An aspartate on a loop of Hcp, the tube protein of a type VI secretion system from the Bacteroidota/Chlorobiota group, is the landmark of this site. Beside it lie strands bearing histidine, tyrosine and lysine side chains. The binder is a 112-residue nanobody.

Target sequence: MTDVYLYFHGPDVAGDSQDSENIGAIEIMSFSFGSDMPTTDARSYAGSGTTGKVHMSDFSFVKSTDSASVPLMKHCWIGTHFEKVLVKCYRAHNTGRIEYLNILLESCVVSDFLIGASSGVPTESVMLNYGKISLKYTDSEKLSGKGSANKQVIAYDRVQNLAG

Starting binder: EVQLVESGGGLVQAGGSLRLSCVASGITVENSQLAWYRQPPGNERDWVATIYSSNTLYADSVKGRFTVSRDNAKNTLYLQMNSLEPEDTATYYCWDARNLIWGQGTLVTVSS

Structure prediction before any mutation:
């Protein structure tokens, strides 16, 4: 059972998901992204620490070959800009399942598309360059009661170098 | 074998409303991810809205003014357009991203 669903919008690219809440989504096997703050200069100065500008990595994900593969290859070749890419993460809960992490990437380009196979359905590694990333985390224990969920939302705009 | 046929376009004055229809065959709208796009004169096609399952998403330029919906019994996708502005003038297309099928389009002209 797939726990992570991904969508491309503006233009749209559909996958093969038949999940009742995620019909037509791209089912992904894994994703990664990260950030780091260079701090080496801070350690060499007496009396105070200094931080540089945060480095935000591109977003990458892995999928099996599906209906999205050919369109995404073409979009990579022509440098298509996507308005939104949405990632929905689910986990088990005593009342079914819940969407505990939502990632929104804005102003995206498919910057890398790799496909390979060794002994089964081909898998693909896809890299997205994004302009802005937003994350929403929902505490699953708060969702099991009345609707007052604890939600944490952060964002980073790489074009303006602004956090929110 | 998959076909999408748009209708409902026409001339409307700014501030007015219009509802577009997209009748599908070869797929069921209930079990599909379907989208509306528009192509302003002399420009490229722009995404407008997408519907899948019970979820809808909109381009920022139309959010709050346009509503996408479907009628499963008629196998039809709708786009309700309110508070129309001259910049909404375009040919509107229905799109099935899984099968890579466009409709033929329906022209909407918004006069000032």
């Amino acid at each position: 059972m797939t726990d992570v669903y991904l969508y491309f919008h503006g233009p749209d690219v559909a996958g093969d998901s038949q999940d009742s809440e995620n019909i037509g989504a791209i089912e992904i096997m894994s994703f990664s992204f990260g950030s780091d703050m260079p701090t080496t200069d801070a350690r060499s100065y007496a009396g105070s620490g200094t931080t540089g500008k945060v480095h935000m990595s591109d977003f990458s994900f892995v999928k099996s070959t599906d209906s999205a593969s050919v369109p995404l290859m073409k979009h990579c070749w022509i440098g298509t800009h996507f308005e939104k890419v949405l990632v929905k993460c689910y986990r088990a809960h005593n009342t079914g399942r819940i969407e505990y992490l939502n990632i929104l990437l804005e102003s995206c380009v498919v910057s890398d598309f790799l496909i390979g196979a060794s002994s089964g359905v081909p898998t693909e590694s896809v890299m997205l360059n994004y302009g802005k990333i937003s994350l929403k985390y929902t505490d699953s224990e708060k969702l099991s009661g009345k609707g007052s969920a604890n939600k944490q939302v952060i964002a980073y705009d790489r074009v303006q170098n602004l956090a929110g | 074998e998959v076909q999408l046929v748009e209708s409902g376009g026409g001339l409307v004055q700014a501030g007015g409303s219009l509802r577009l229809s997209c009748v599908a065959s070869g797929i069921t709208v209930e079990n599909s991810q379907l989208a509306w796009y528009r192509q302003p004169p002399g420009n490229e096609r722009d995404w407008v809205a997408t519907i899948y399952s019970s979820n809808t998403l909109y381009a920022d330029s139309v959010k709050g003014r346009f509503t996408v919906s479907r009628d499963n019994a008629k196998n039809t996708l709708y786009l309700q357009m309110n508070s129309l502005e001259p910049e909404d003038t375009a040919t509107y297309y229905c799109w099935d991203a899984r099968n890579l099928i466009w409709g033929q389009g329906t022209l909407v002209t918004v006069s000032s």

All structures and binding outcomes here are computed, not measured. Numbering runs sequentially along each chain and follows no antibody scheme.

At the start, that aspartate, target Asp12, hydrogen-bonds with the binder's framework residues Tyr37 and Trp47 and with Thr50 of CDR2. Binder Asp60 and Arg98 form salt bridges with target Lys84 and Asp16, respectively.

## Round 1: position 32

What p.Ser32Phe does in CDR1 is reduce predicted binding. The serine only grazes target Ile23. A phenyl ring could in principle cover that hydrophobic side chain, but the variant has no reliable pose, so contacts cannot explain the loss. The starting sequence remains the working design.

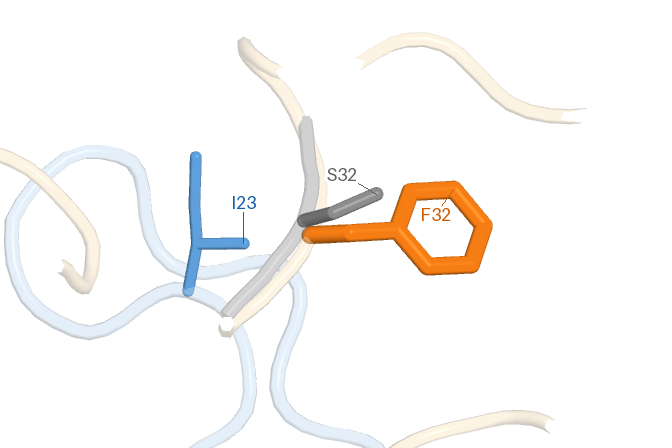
p.Ser32Phe, overlaid on the earlier pose near target Ile23, with the old side chain gray, the new one orange and target residues blue. These views use one predicted model apiece and draw its polar contacts as dashes; the description keeps to bonds found in a majority of the models.

## Round 2: positions 53 and 100

After p.Ser53Phe and p.Leu100Met, the binder is expected to lose affinity relative to the working design. Ser53, in CDR2, hydrogen-bonds to the target backbone at Ser20 and Ile23 and rests against Glu21. Leu100, in CDR3, has no stable contact. The variant cannot be placed with confidence. Phenylalanine may crowd the target loop, but the two effects are not separable, and both mutations are dropped.

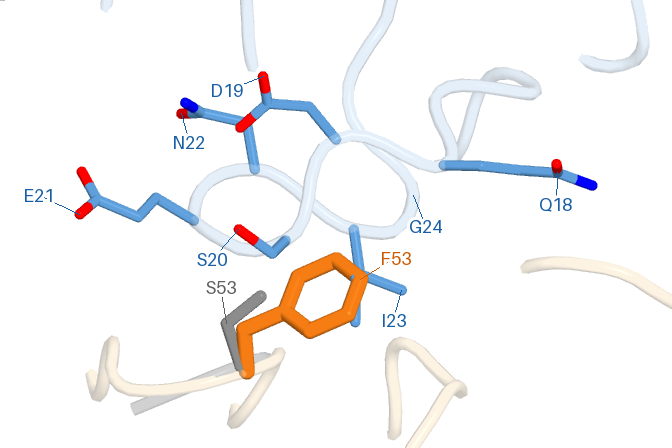
p.Ser53Phe, overlaid on the earlier pose beside target residues Gln18 to Gly24.

## Round 3: position 33

Placing p.Gln33Arg on the binder sends predicted binding down. This CDR1 glutamine sits loosely among target residues including Tyr7, His9, Asp12 and Gly24. Although Asp12 offers an opposite charge, the arginine variant finds no dependable pose. Gln33 stays.

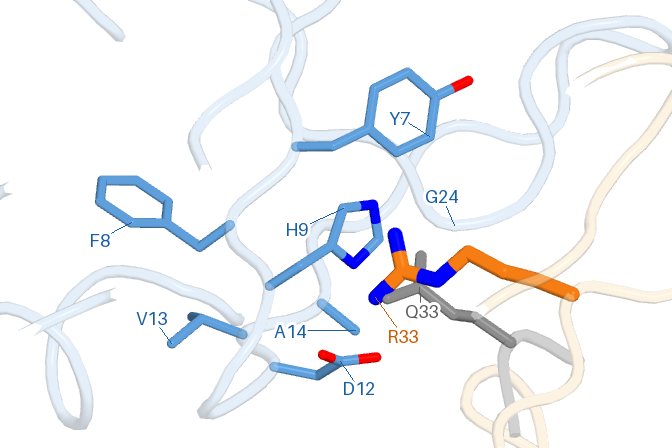
p.Gln33Arg among target Tyr7, His9, Asp12 and Gly24.

## Round 4: position 31

With p.Asn31Arg in CDR1, the binder is predicted to rank above the working design. Asparagine only brushes target Ile23, whereas arginine lies against it, plausibly through its aliphatic stem. Binder Gln33 also gains a hydrogen bond to the backbone of target Gly24, suggesting a better-seated loop. Arg31 is carried forward.

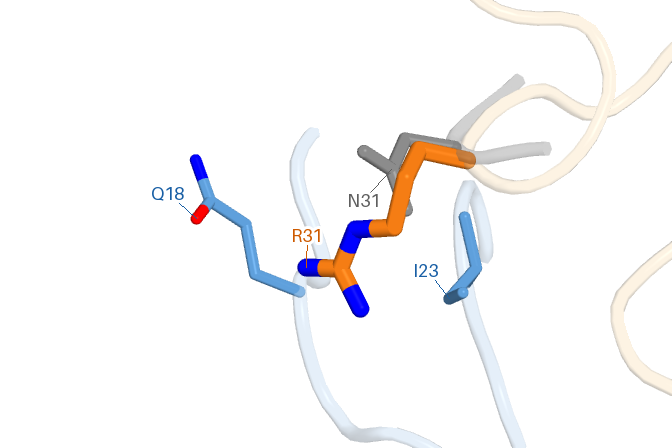
p.Asn31Arg beside target Gln18 and Ile23.

## Round 5: position 33

Modelled engagement of the target by the p.Gln33Lys variant wanes sharply. The mutation removes the glutamine that bonds to target Gly24, and no trustworthy pose emerges. Taken with arginine, this suggests that a flexible cation suits the spot poorly. The mutation is discarded.

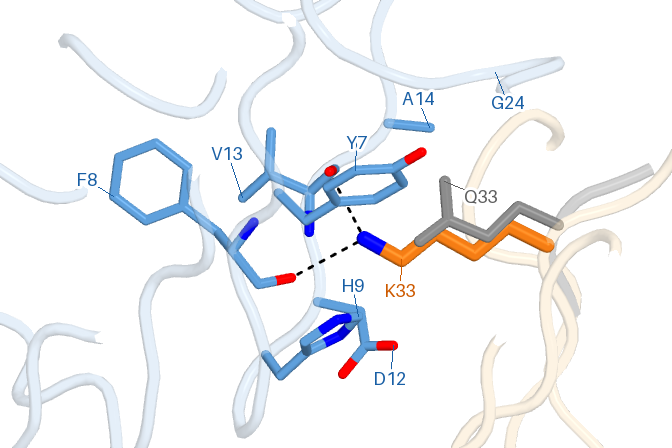
p.Gln33Lys among target Tyr7, His9, Asp12 and Gly24.

## Round 6: position 52

Against this target, p.Tyr52Lys in CDR2 is a large predicted impairment. The tyrosine leans on target Tyr7 and hydrogen-bonds to Lys88. The variant's placement is uncertain, so repulsion between the new lysine and target Lys88 is only a possible cause. The working design is unchanged.

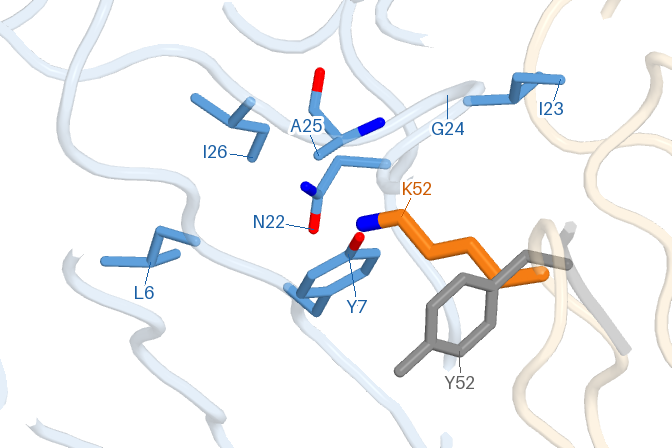
p.Tyr52Lys, overlaid on the earlier pose near target Tyr7 and Asn22 to Ile26.

## Round 7: position 33

What p.Gln33His does is cut predicted binding heavily. A short polar ring replaces the amide that reaches the backbone of target Gly24. The complex is too uncertain to show why this costs so much, and histidine is not kept.

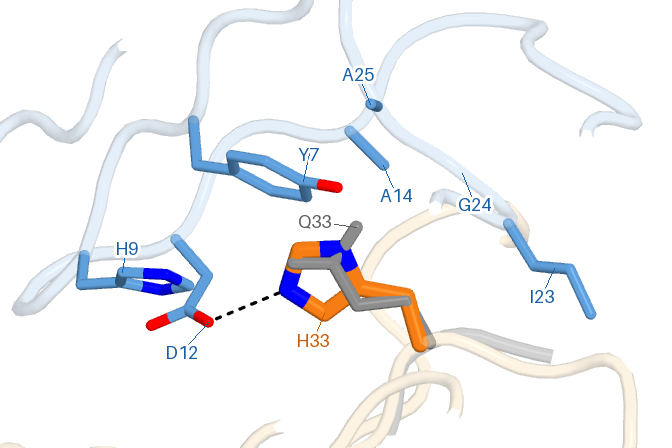
p.Gln33His among target Tyr7, His9, Asp12 and Gly24.

## Round 8: position 33

After p.Gln33Tyr, the binder shows a computed gain in affinity over the working design. In place of glutamine's backbone bond, tyrosine fits against target Tyr7, His9, Asp12, Ala14 and Gly24, and hydrogen-bonds to His9 and Asp12. A large neutral ring with a polar tip seems to fill this hollow in a way that histidine and the cations cannot.

Elsewhere, binder Thr50 and Ala97 lose packing against the target's Asp12 loop. The backbone of binder Asp60 gains a hydrogen bond to target Glu83, though their negative charges also draw close. Tyr33 joins the working design.

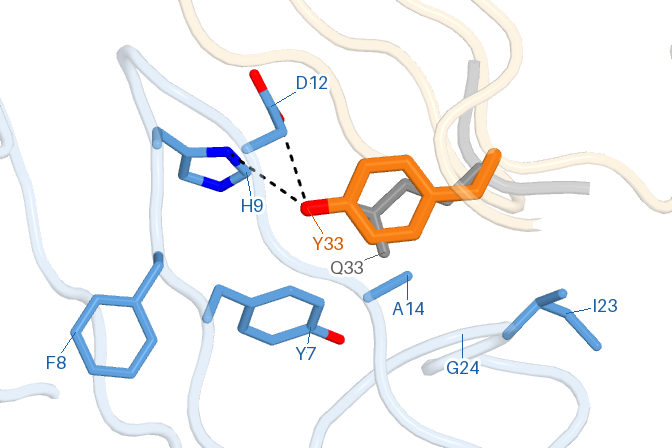
p.Gln33Tyr among target Tyr7, His9, Asp12, Ala14 and Gly24.

## Round 9: position 53

With p.Ser53Arg on the binder, predicted binding is far down. Serine sits against target Glu21 and bonds to the Ser20 backbone, while the arginine variant has no credible pose. Bulk may outweigh any attraction to this acidic loop. Ser53 stays.

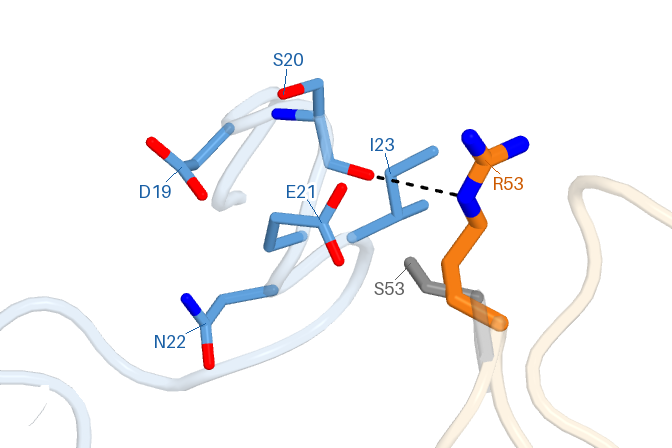
p.Ser53Arg beside target residues Asp19 to Ile23.

## Round 10: position 53

With p.Ser53Gln, the binder is predicted to rank far below the working design. Glutamine preserves serine's contacts with target Ser20 and Glu21, so these do not explain the drop. Neighbouring binder Tyr52 loses its hydrogen bond to target Lys88 and now meets His9, hinting that the longer side chain displaces CDR2. The mutation is dropped.

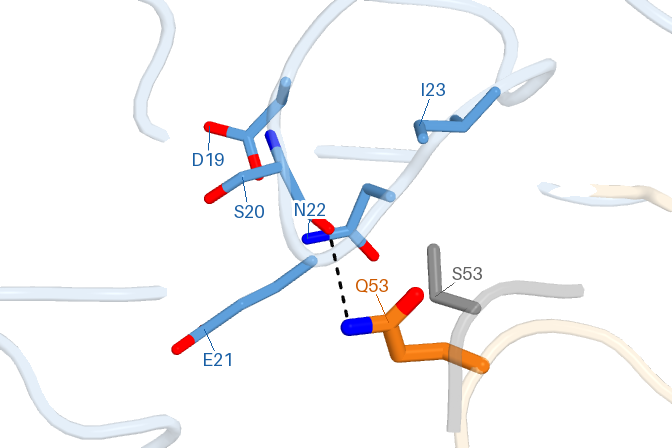
p.Ser53Gln beside target residues Asp19 to Ile23.

## Round 11: position 57

Modelled engagement of the target by the p.Leu57Ile variant intensifies greatly. This CDR2 leucine touches target His9, and isoleucine keeps that contact while also reaching Lys84. The backbone of binder Tyr58 gains a hydrogen bond to the same lysine. Branching nearer the backbone may fit the target strands more closely and steady this stretch of the binder. Ile57 is carried forward.

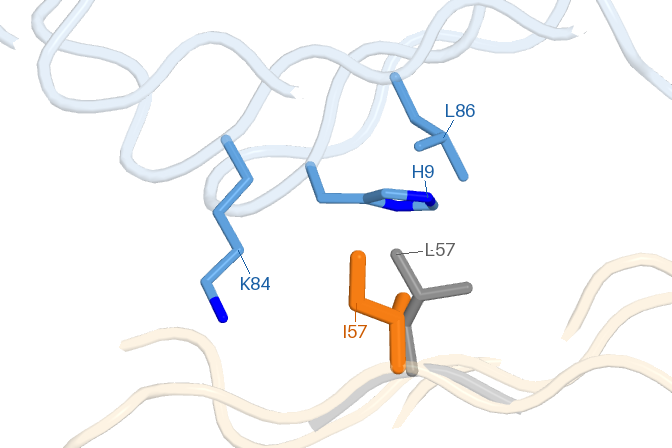
p.Leu57Ile near target His9, Lys84 and Leu86.

## Round 12: position 53

Against this target, p.Ser53Ala is a predicted wash. Alanine still rests on target Glu21 but gives up serine's hydrogen bonds to the backbone of Ser20, Glu21 and Ile23. Small size therefore appears to matter more than the hydroxyl. The working design retains serine.

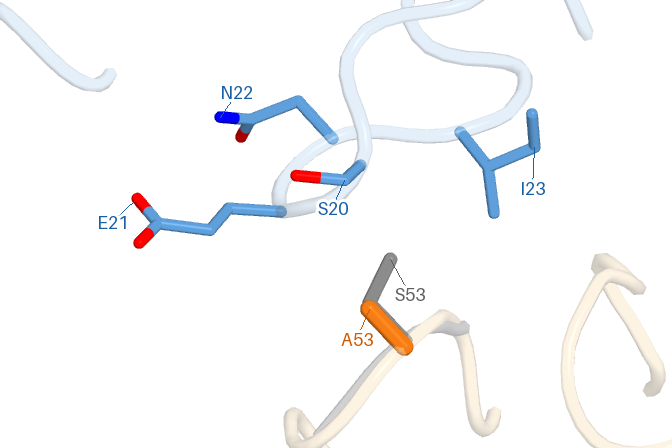
p.Ser53Ala beside target residues Ser20 to Ile23.

## Round 13: positions 52 and 100

What p.Tyr52Thr and p.Leu100Lys do together is boost predicted binding. Tyr52 contacts target Tyr7 and His9, and the smaller threonine keeps only Tyr7. Binder Ser54 now settles against target Glu21, hydrogen-bonding to its backbone and to Lys88, perhaps using room vacated by the ring.

In exchange, binder Trp47, Ser53 and Tyr58 lose hydrogen bonds to target Asp12, Glu21 and Lys84, respectively. Binder position 100 has no lasting contact before or after. The contact changes point toward CDR2, but neither mutation is tested alone, so the gain belongs to the pair. Both are kept.

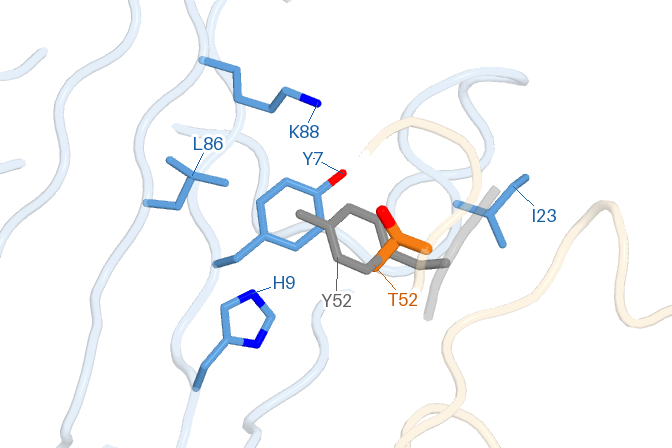
p.Tyr52Thr near target Tyr7, His9, Ile23, Leu86 and Lys88.

## Round 14: position 53

After p.Ser53Gly, expected affinity is on a par with the working design. Glycine only skims target Glu21, where serine lies snugly, and binder Ser54 loses its hold on target Glu21 and Lys88. Binder Tyr58 regains its backbone bond to target Lys84, which may compensate, although binder Lys63 now approaches that like charge. Serine stays.

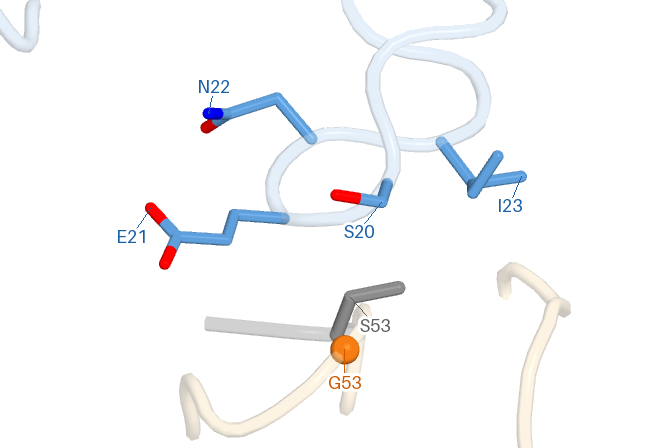
p.Ser53Gly beside target residues Ser20 to Ile23.

## Round 15: position 55

Placing p.Asn55Asp on the binder leaves predicted binding flat. Either CDR2 side chain contacts target Leu86, and aspartate adds a salt bridge to Lys88. Binder Ser54, however, loses its packing against target Glu21. That loss, or the cost of stripping water from the charges, may cancel the benefit. Asn55 stays.

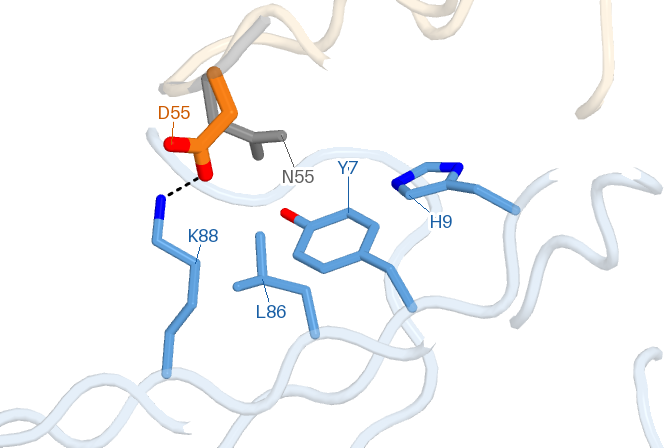
p.Asn55Asp near target Tyr7, His9, Leu86 and Lys88.

## The resulting design and its interface

The best design overall comes from round 13 and carries p.Asn31Arg, p.Gln33Tyr, p.Tyr52Thr, p.Leu57Ile and p.Leu100Lys. It is predicted to bind far better than the start, and its interface is modelled with confidence.

Final binder: EVQLVESGGGLVQAGGSLRLSCVASGITVERSYLAWYRQPPGNERDWVATITSSNTIYADSVKGRFTVSRDNAKNTLYLQMNSLEPEDTATYYCWDARNKIWGQGTLVTVSS

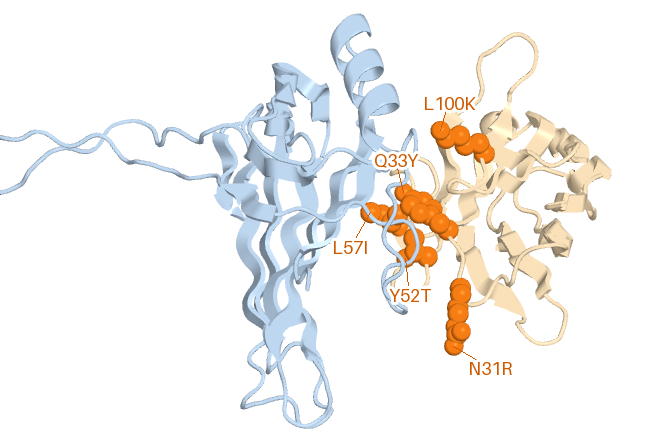
The whole final complex, with the target pale blue, the binder pale orange and side chains that differ from the start as orange spheres.

The predictions favor a binder that surrounds target His9 and Asp12 with aromatic and hydroxyl-bearing side chains. Binder Tyr37 and Thr50 hydrogen-bond to Asp12, binder Trp47 covers His9, and binder Asp60 pairs with target Lys84, though none of these positions is varied. Binder Tyr33 fills the neighbouring hollow and, in the final model, hydrogen-bonds to the backbone of target Phe8. Arginine is favored over asparagine at binder position 31, although its contact with target Ile23 is not evident in the final complex.

In CDR2, the predictions favor isoleucine at 57 against target His9 and Lys84, and a small residue at 53, whether serine, alanine or glycine. Threonine at 52 is favored in company with Lys100, an arrangement in which binder Ser54 reaches target Glu21 and Lys88.

They disfavor arginine, lysine or histidine at binder position 33, phenylalanine at 32, lysine at 52 and large side chains at 53. On this surface, they reward close fit more consistently than a charge placed near its opposite.